The target is vertebrate Golgi-resident adenosine 3',5'-bisphosphate 3'-phosphatase.

Target sequence: MVCVAVNGKPVLGVIHKPFSEYTAWAMVDGGSNVRARTSYNQRTPSIVVSRSHSGMVKQVALQTFGNQTTIIPAGGAGYKVLALLDVPDKSQEKADLYIHVTYIKKWDICAGNAILKALGGHMTTLNGEEISYTGSDGIEGGLLASIRMNHQALMLPHGHLSLENAIAPNDMTGPNSLPLDILCQTETGIF

Starting minibinder sequence (64 residues): RRVRYERVEYPDGTIELTFRFVSGGRSRVIIIITIHRDPNGRLIISLREFDDDDDNITYPEKRF

The two are predicted to dock like this:
């Protein structure tokens, strides 16, 4: 994965699937080879999550959206963003939301954040805070990613999606943490 | 079956990122990203995308 951020804000993302010839890219106000899907399930969204910590997200998601919502365990932060999009890989799992509930490195999420932002989507902490790609190398407040959804209605202040206190630490070195080719540097560089 | 990237920095400060698909000892360029600064210090980013037939699409530069 590659990300370019300017003043801590992601502007260009590139995500390659390791077993596919497909490479997704998008640049804020600068084009893309990937797009949002035409439909998303707003009421009972399918939710892509890490394999390591899916159980606690599942419990909160069922309480929030009811028992018809689906939890999809998957690896790779970039691939979970691609699950929200219309990609020309028929084997790509499709989801309506991406939720991550433990610590995550900024270099795992920057490219996906750039792609979503370029397409009019969102990636924030669970509290709805924008992610800055300056300072520390990770975030503690979890992750909520969406496109063509009511992102603000999903954030913590609405009382029913409170995932920050239900989280075990994520082991970024586990088998579900796939290494991607990562080069990112902010306006102060490429990241 | 992996995408490889290369980073080249030129003496004028321009950065070029080249993304290659490498399979079975063959490679082809997929994407070239060029990053440089204008006289006002803003980043200028451009992208070229290549298809299987050596055709390319050059996207307009974006200033940040």
């Amino acid at each position: 994965m590659v990300c370019v951020a300017v003043n801590g804000k992601p502007v260009l993302g590139v995500i390659h699937k390791p077993f596919s010839e497909y490479t997704a890219w998008a640049m804020v106000d600068g084009g893309s080879n990937v797009r949002a899907r035409t439909s998303y399930n707003q009421r009972t969204p399918s939710i892509v999550v890490s394999r390591s910590h899916s159980g606690m997200v599942k419990q909160v998601a069922l309480q929030t959206f009811g028992n018809q919502t689906t939890i999809i365990p998957a690896g790779g932060a970039g691939y979970k963003v691609l699950a929200l999009l219309d990609v020309p890989d028929k084997s790509q799992e499709k989801a309506d939301l991406y939720i991550h509930v433990t610590y995550i490195k900024k270099w795992d999420i920057c490219a996906g954040n750039a792609i979503l932002k370029a397409l009019g989507g969102h990636m924030t902490t669970l509290n709805g805070e924008e992610i800055s790609y300056t300072g520390s190398d990770g975030i503690e407040g979890g992750l909520l990613a969406s496109i063509r959804m009511n992102h603000q209605a999903l954030m913590l202040p609405h009382g029913h999606l409170s995932l920050e206190n239900a989280i075990a630490p994520n082991d970024m070195t586990g088998p579900n943490s796939l290494p991607l080719d990562i080069l990112c540097q902010t306006e102060t560089g490429i990241f | 079956r992996r995408v490889r990237y290369e980073r080249v920095e030129y003496p004028d400060g321009t950065i070029e990122l080249t993304f290659r698909f490498v399979s079975g000892g063959r490679s082809r360029v997929i994407i070239i990203i060029t990053i440089h600064r204008d006289p006002n210090g803003r980043l200028i980013i451009s992208l070229r995308e290549f298809d299987d037939d050596d055709d390319n699409i050059t996207y307009p530069e974006k200033r940040f």

All structures and effects described here are computed, and none has been measured.

According to the prediction, the L47F variant binds the target less well than the starting design. L47, in the binder's fourth strand, lies against target W25. With phenylalanine there, the model cannot place the binder reliably, so the new contacts are unknown. A rigid aromatic ring may be harder than leucine to fit beside the tryptophan. L47 is kept.

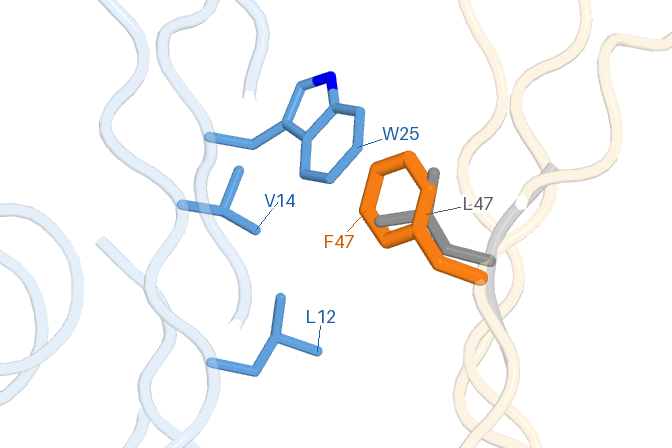
Binder substitution L47F near target L12, V14 and W25, with the old side chain in gray, the new one in orange and target residues in blue. Only one of the repeated predictions is pictured each time, with dashes for its possible hydrogen bonds; the text follows the consensus of the predictions, so the two can differ.

Owing to I31A and E49P together, the modelled complex weakens. Both original binder residues touch target W25, I31 from the third strand and E49 from the fourth, and E49 also hydrogen bonds to target W25 and N33. No dependable binding geometry emerges for the variant. Alanine offers less nonpolar surface, while proline removes the carboxylate and a backbone NH and tends to disrupt strands. Either could account for the decline, and neither is kept.

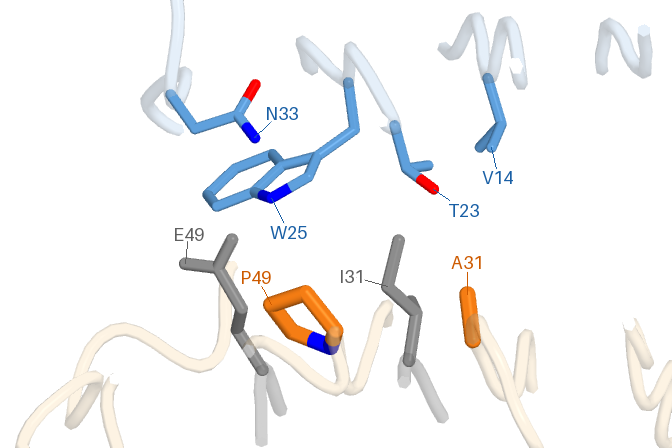
Binder substitutions I31A and E49P with target V14, T23, W25 and N33.

Introducing I15Q gives a decline in predicted binding. I15, in the binder's second strand, rests against I190 near the target's C-terminus, whereas the glutamine variant has no well-defined position on the target. An amide is a poor partner for an isoleucine side chain, though the substitution could also unsettle the binder's own sheet. The starting design remains the best so far.

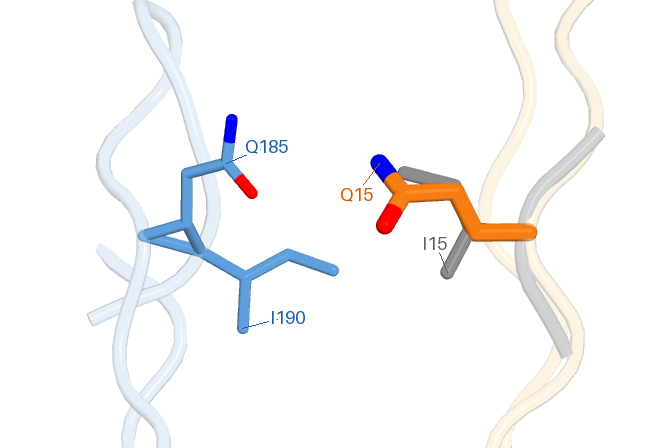
Binder substitution I15Q with target Q185 and I190, the variant being superimposed on the earlier design's pose.

With V3T and F19M, predicted affinity improves over the starting design. In the binder's first strand, T3 keeps the contact that valine made with target H16, adding a hydroxyl to a similar branched shape. In the second strand, binder F19 touches target V2 and V14, while its replacement M19 touches V14 and H16. Elsewhere, binder R1 gains a salt bridge to target E21, and binder I31 loosens its contact with target W25. Flexible methionine may follow this surface better than a ring does, and threonine may suit the polar histidine, but their contributions cannot be separated. Both substitutions are carried forward.

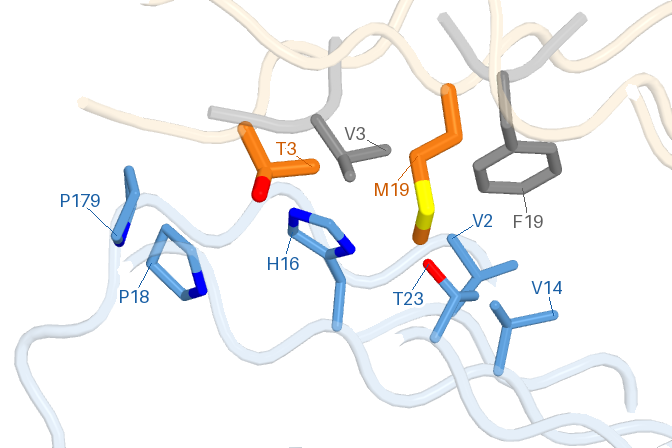
Binder substitutions V3T and F19M with target V2, V14, H16, P18 and T23.

In silico, K62R should leave affinity about the same as in the best design so far. K62, in the binder's fifth strand, lies along target M27 and D29, and arginine retains only the D29 contact. Both side chains are long and positively charged, which may make them interchangeable beside this acidic loop residue. Lysine is retained.

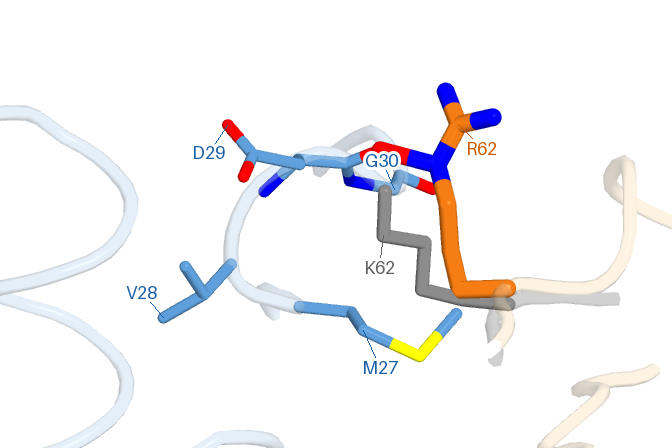
Binder substitution K62R with target M27, V28, D29 and G30.

The R2Q variant is predicted to bind much as the best design so far does. Arginine and glutamine at this first-strand position both only graze target P18, so the charge appears to contribute little. Binder F21 loses its contact with target H16 without evident cost. The substitution is not adopted.

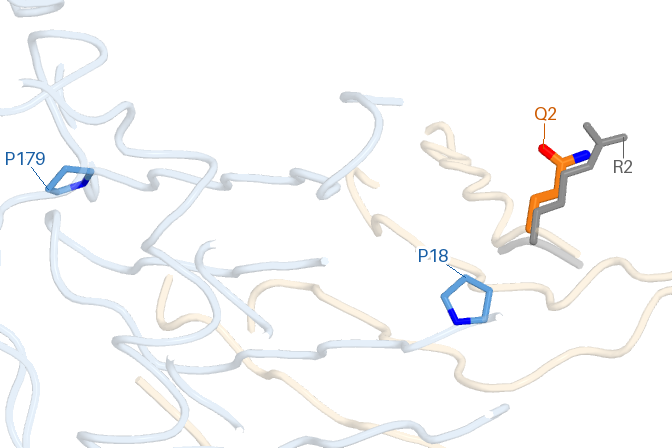
Binder substitution R2Q with target P18 and P179.

With R1L, the modelled complex stays about as strong as before. R1, at the binder's N-terminus, forms a hydrogen bond to the backbone of target F19 and a salt bridge to target E21. Leucine gives up both and instead lies against target P18 and F19. Nonpolar contact with this loop seems to compensate for the polar interactions, which are often worth little when exposed to water. The best design so far is unchanged.

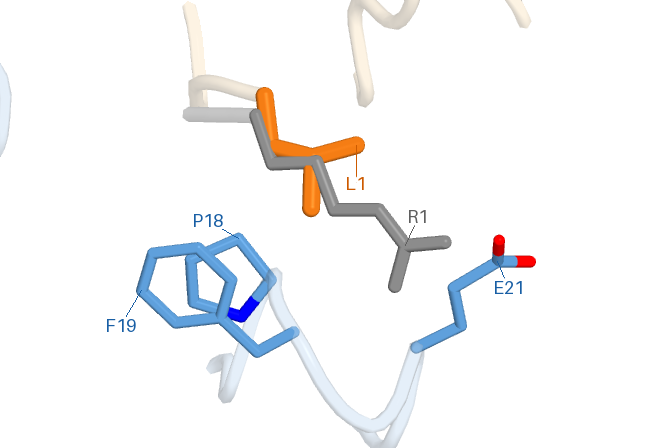
Binder substitution R1L with target P18, F19 and E21.

Introducing R37Y produces no appreciable shift in predicted binding. R37, in the binder's third strand, has no persistent partner on the target, and tyrosine only brushes target P179. Binder I31 regains its contact with target W25, also without benefit. Position 37 appears too peripheral for an aromatic ring to bury useful surface, and the substitution is set aside.

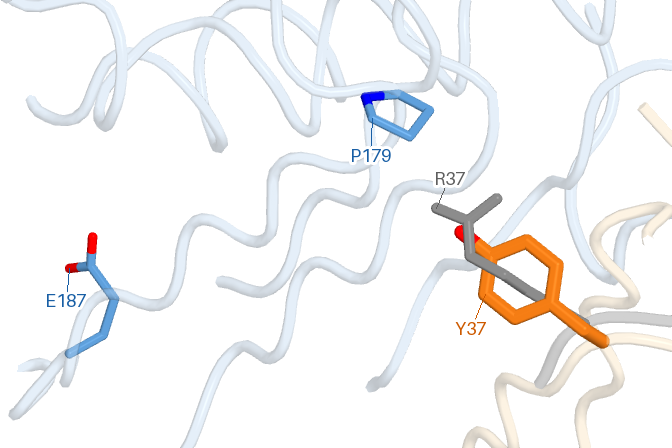
Binder substitution R37Y with target P179 and E187.

With R7Q and I31Y, predicted affinity falls far below that of the best design so far. Position 7, in the binder's first strand, makes no lasting target contact as either residue. Binder I31 lightly touches target V14, T23 and W25, whereas tyrosine presses against V2, V14 and T23. The binder shifts on the target, bringing its L17 onto target V2 and taking its M19 off target V14. The bulky ring is the likelier cause, since it may win its contacts by displacing the surrounding interface, but it is not tested alone. Both substitutions are discarded.

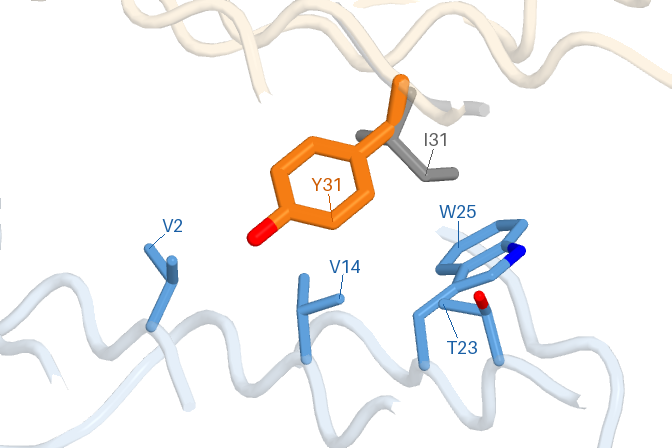
Binder substitution I31Y with target V2, V14, T23 and W25.

In silico, R7S should have little effect on affinity. Neither arginine nor serine at this binder position engages the target consistently. Tolerance of such a large change in size and charge supports, without proving, the view that I31Y drives the preceding decline. R7 stays.

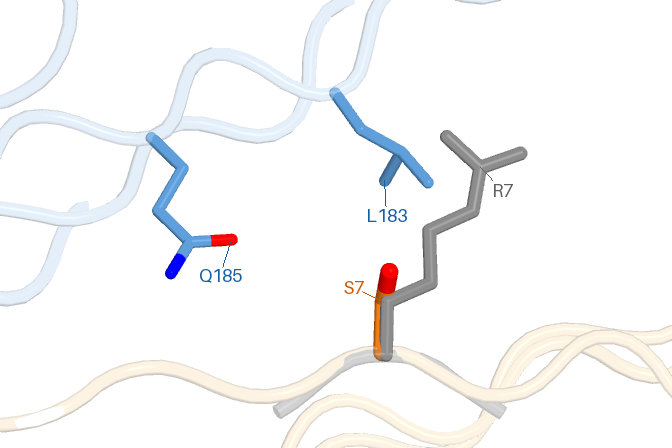
Binder substitution R7S with target L183 and Q185.

According to the prediction, the Y5S variant binds about as well as the best design so far. Y5, in the binder's first strand, hydrogen bonds to the backbone of target M1 and lies against M1 and V2. Serine loses these interactions and touches target Q185 instead. Binder M19 picks up target M1, while the salt bridge from binder R1 to target E21 disappears. The methionine may partly stand in for the missing ring, which appears dispensable in this setting. With no gain, Y5 is kept.

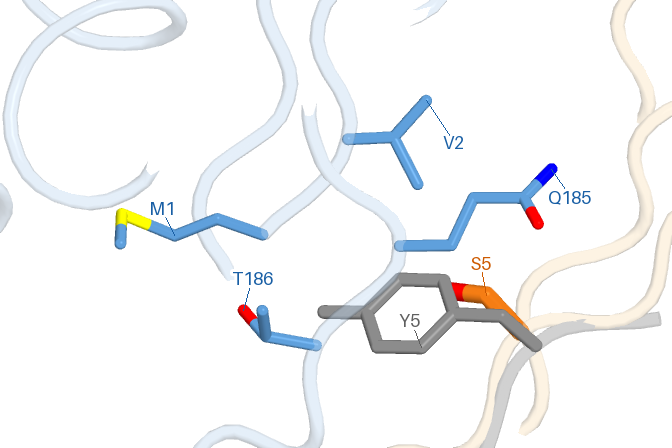
Binder substitution Y5S with target M1, V2, Q185 and T186, the old binder being superimposed on the new pose.

Owing to Y5H and F64N together, the predicted complex weakens. Binder H5 still touches target V2 but loses tyrosine's interactions with M1. F64, the binder's C-terminal residue, covers a nonpolar patch formed by target V6, V11 and M27, whereas asparagine scarcely reaches V6. Nearby, binder I45 leaves target M27, and binder K62 moves from target D29 to V11 and V28. Because position 5 tolerates serine, loss of the phenylalanine is the more plausible explanation, although histidine may contribute. Neither substitution is retained.

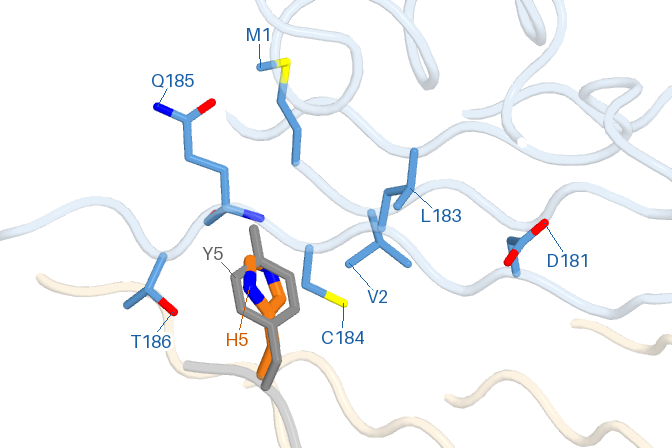
Binder substitution Y5H with target M1, V2, L183, Q185 and T186.

Introducing I33F and R37N brings a large decline in predicted binding. In the binder's third strand, I33 sits against target L12, while R37 has no regular target contact. The model finds no convincing arrangement for the variant complex. Position 37 accepts tyrosine, so crowding by phenylalanine at position 33 is the stronger suspect, though asparagine is also a poor strand former. The pair is rejected.

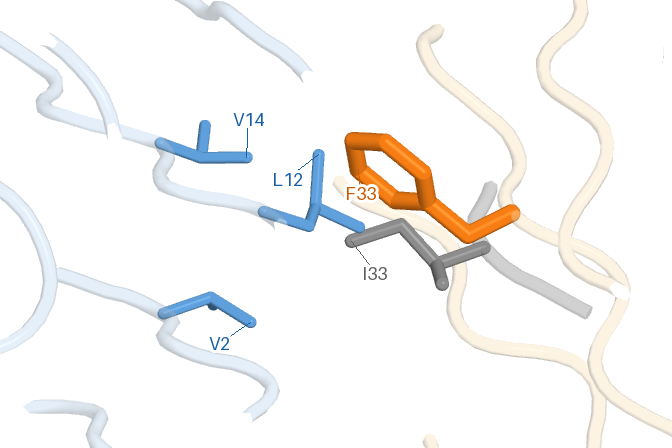
Binder substitution I33F with target V2, L12 and V14.

With R1P, predicted affinity improves over the best design so far. Proline at the binder's N-terminus abandons arginine's hydrogen bond to the target F19 backbone and its salt bridge to target E21, and settles against target P18 and F19. Leucine reaches the same residues without a gain, so the list of contacts does not explain the difference. The compact, rigid proline ring may fit this loop more closely or lose less freedom on binding. R1P joins V3T and F19M.

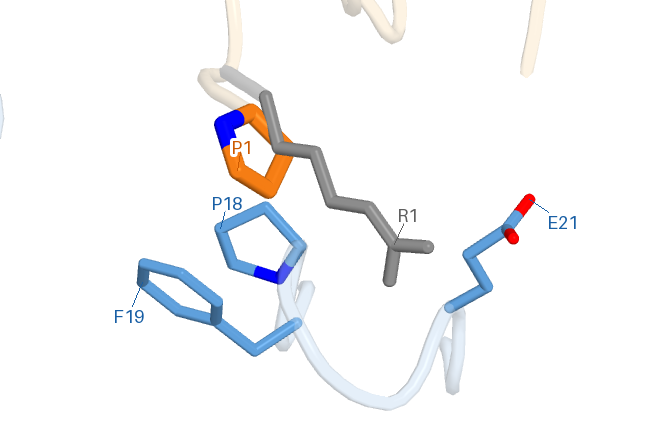
Binder substitution R1P with target P18, F19 and E21.

In silico, Y5F with R7M should lower affinity relative to the best design so far. Binder F5 keeps the contacts with target M1 and V2 and adds T186, but the hydrogen bond to the M1 backbone is gone. Binder M7, like arginine, stays largely clear of the target. The lost hydrogen bond is an incomplete explanation, since Y5S also loses it without penalty, albeit before R1P is present. The cause is unresolved, and neither substitution is kept.

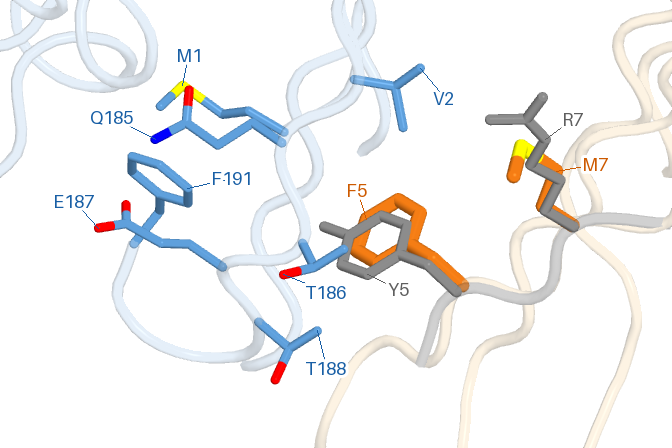
Binder substitutions Y5F and R7M with target M1, V2, Q185, T186 and E187.

The P60A variant is predicted to bind better than the best design so far. P60, in the binder's fifth strand, makes only glancing contact with target M27, whereas alanine rests on target W25. Binder K62 gains contact with target V11 while ceasing to pack against D29, and binder M19 parts from target H16. Replacing proline restores a backbone NH and relaxes the constraint on the strand, which may let a small methyl group reach the tryptophan. P60A is carried forward.

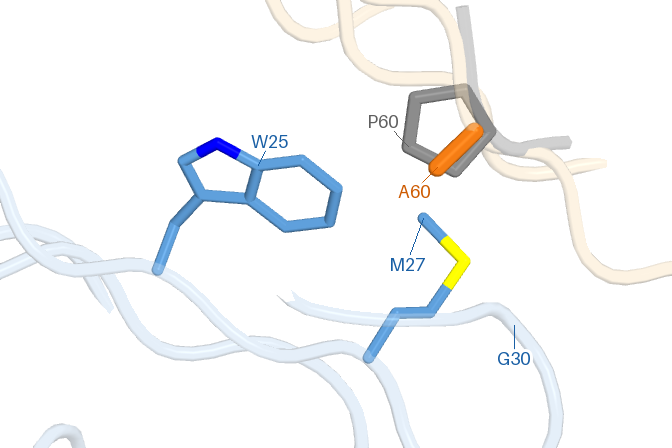
Binder substitution P60A with target W25, M27 and G30.

The best design overall combines R1P, V3T, F19M and P60A. It is predicted to bind far better than the starting design, and its interface is modelled with confidence.

Final sequence: PRTRYERVEYPDGTIELTMRFVSGGRSRVIIIITIHRDPNGRLIISLREFDDDDDNITYAEKRF

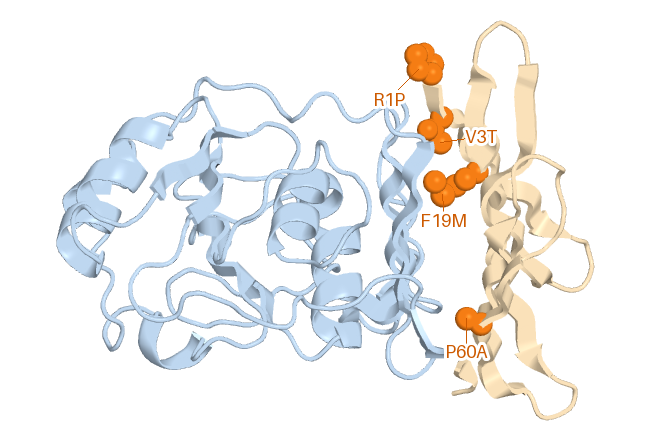
The final complex, with the target in pale blue, the binder in pale orange and the side chains that differ from the start as orange spheres.

The predictions favor a binder that covers the target's nonpolar strand residues with moderately sized, mostly aliphatic side chains. In the final model, binder M19, I31, I33 and L47 together cover target V2, L12, V14, T23 and W25. Target W25 is a focal point, also meeting binder T58 and A60 and accepting or donating a hydrogen bond with binder E49, which bonds to target N33 as well. At the edges, the favored residues are proline at binder position 1 against target P18 and F19, threonine at position 3 beside target H16 (tested only with F19M), and a large hydrophobic residue at position 64 over target V6 and V11. Binder Y5 hydrogen bonds to target M1, although serine can replace it in an earlier design. Binder R28 and K62 form salt bridges with target E21 and D29, respectively, while binder positions 2, 7 and 37 each tolerate a substitution.

The predictions disfavor an aromatic ring at binder position 47, glutamine at position 15 and proline at position 60. Paired substitutions also argue, less directly, against aromatic rings at positions 31 and 33, alanine at 31, proline at 49 and a small polar residue at 64. Added bulk in the center of this interface is never rewarded in these variants, and the predicted gains come with smaller or similarly sized side chains.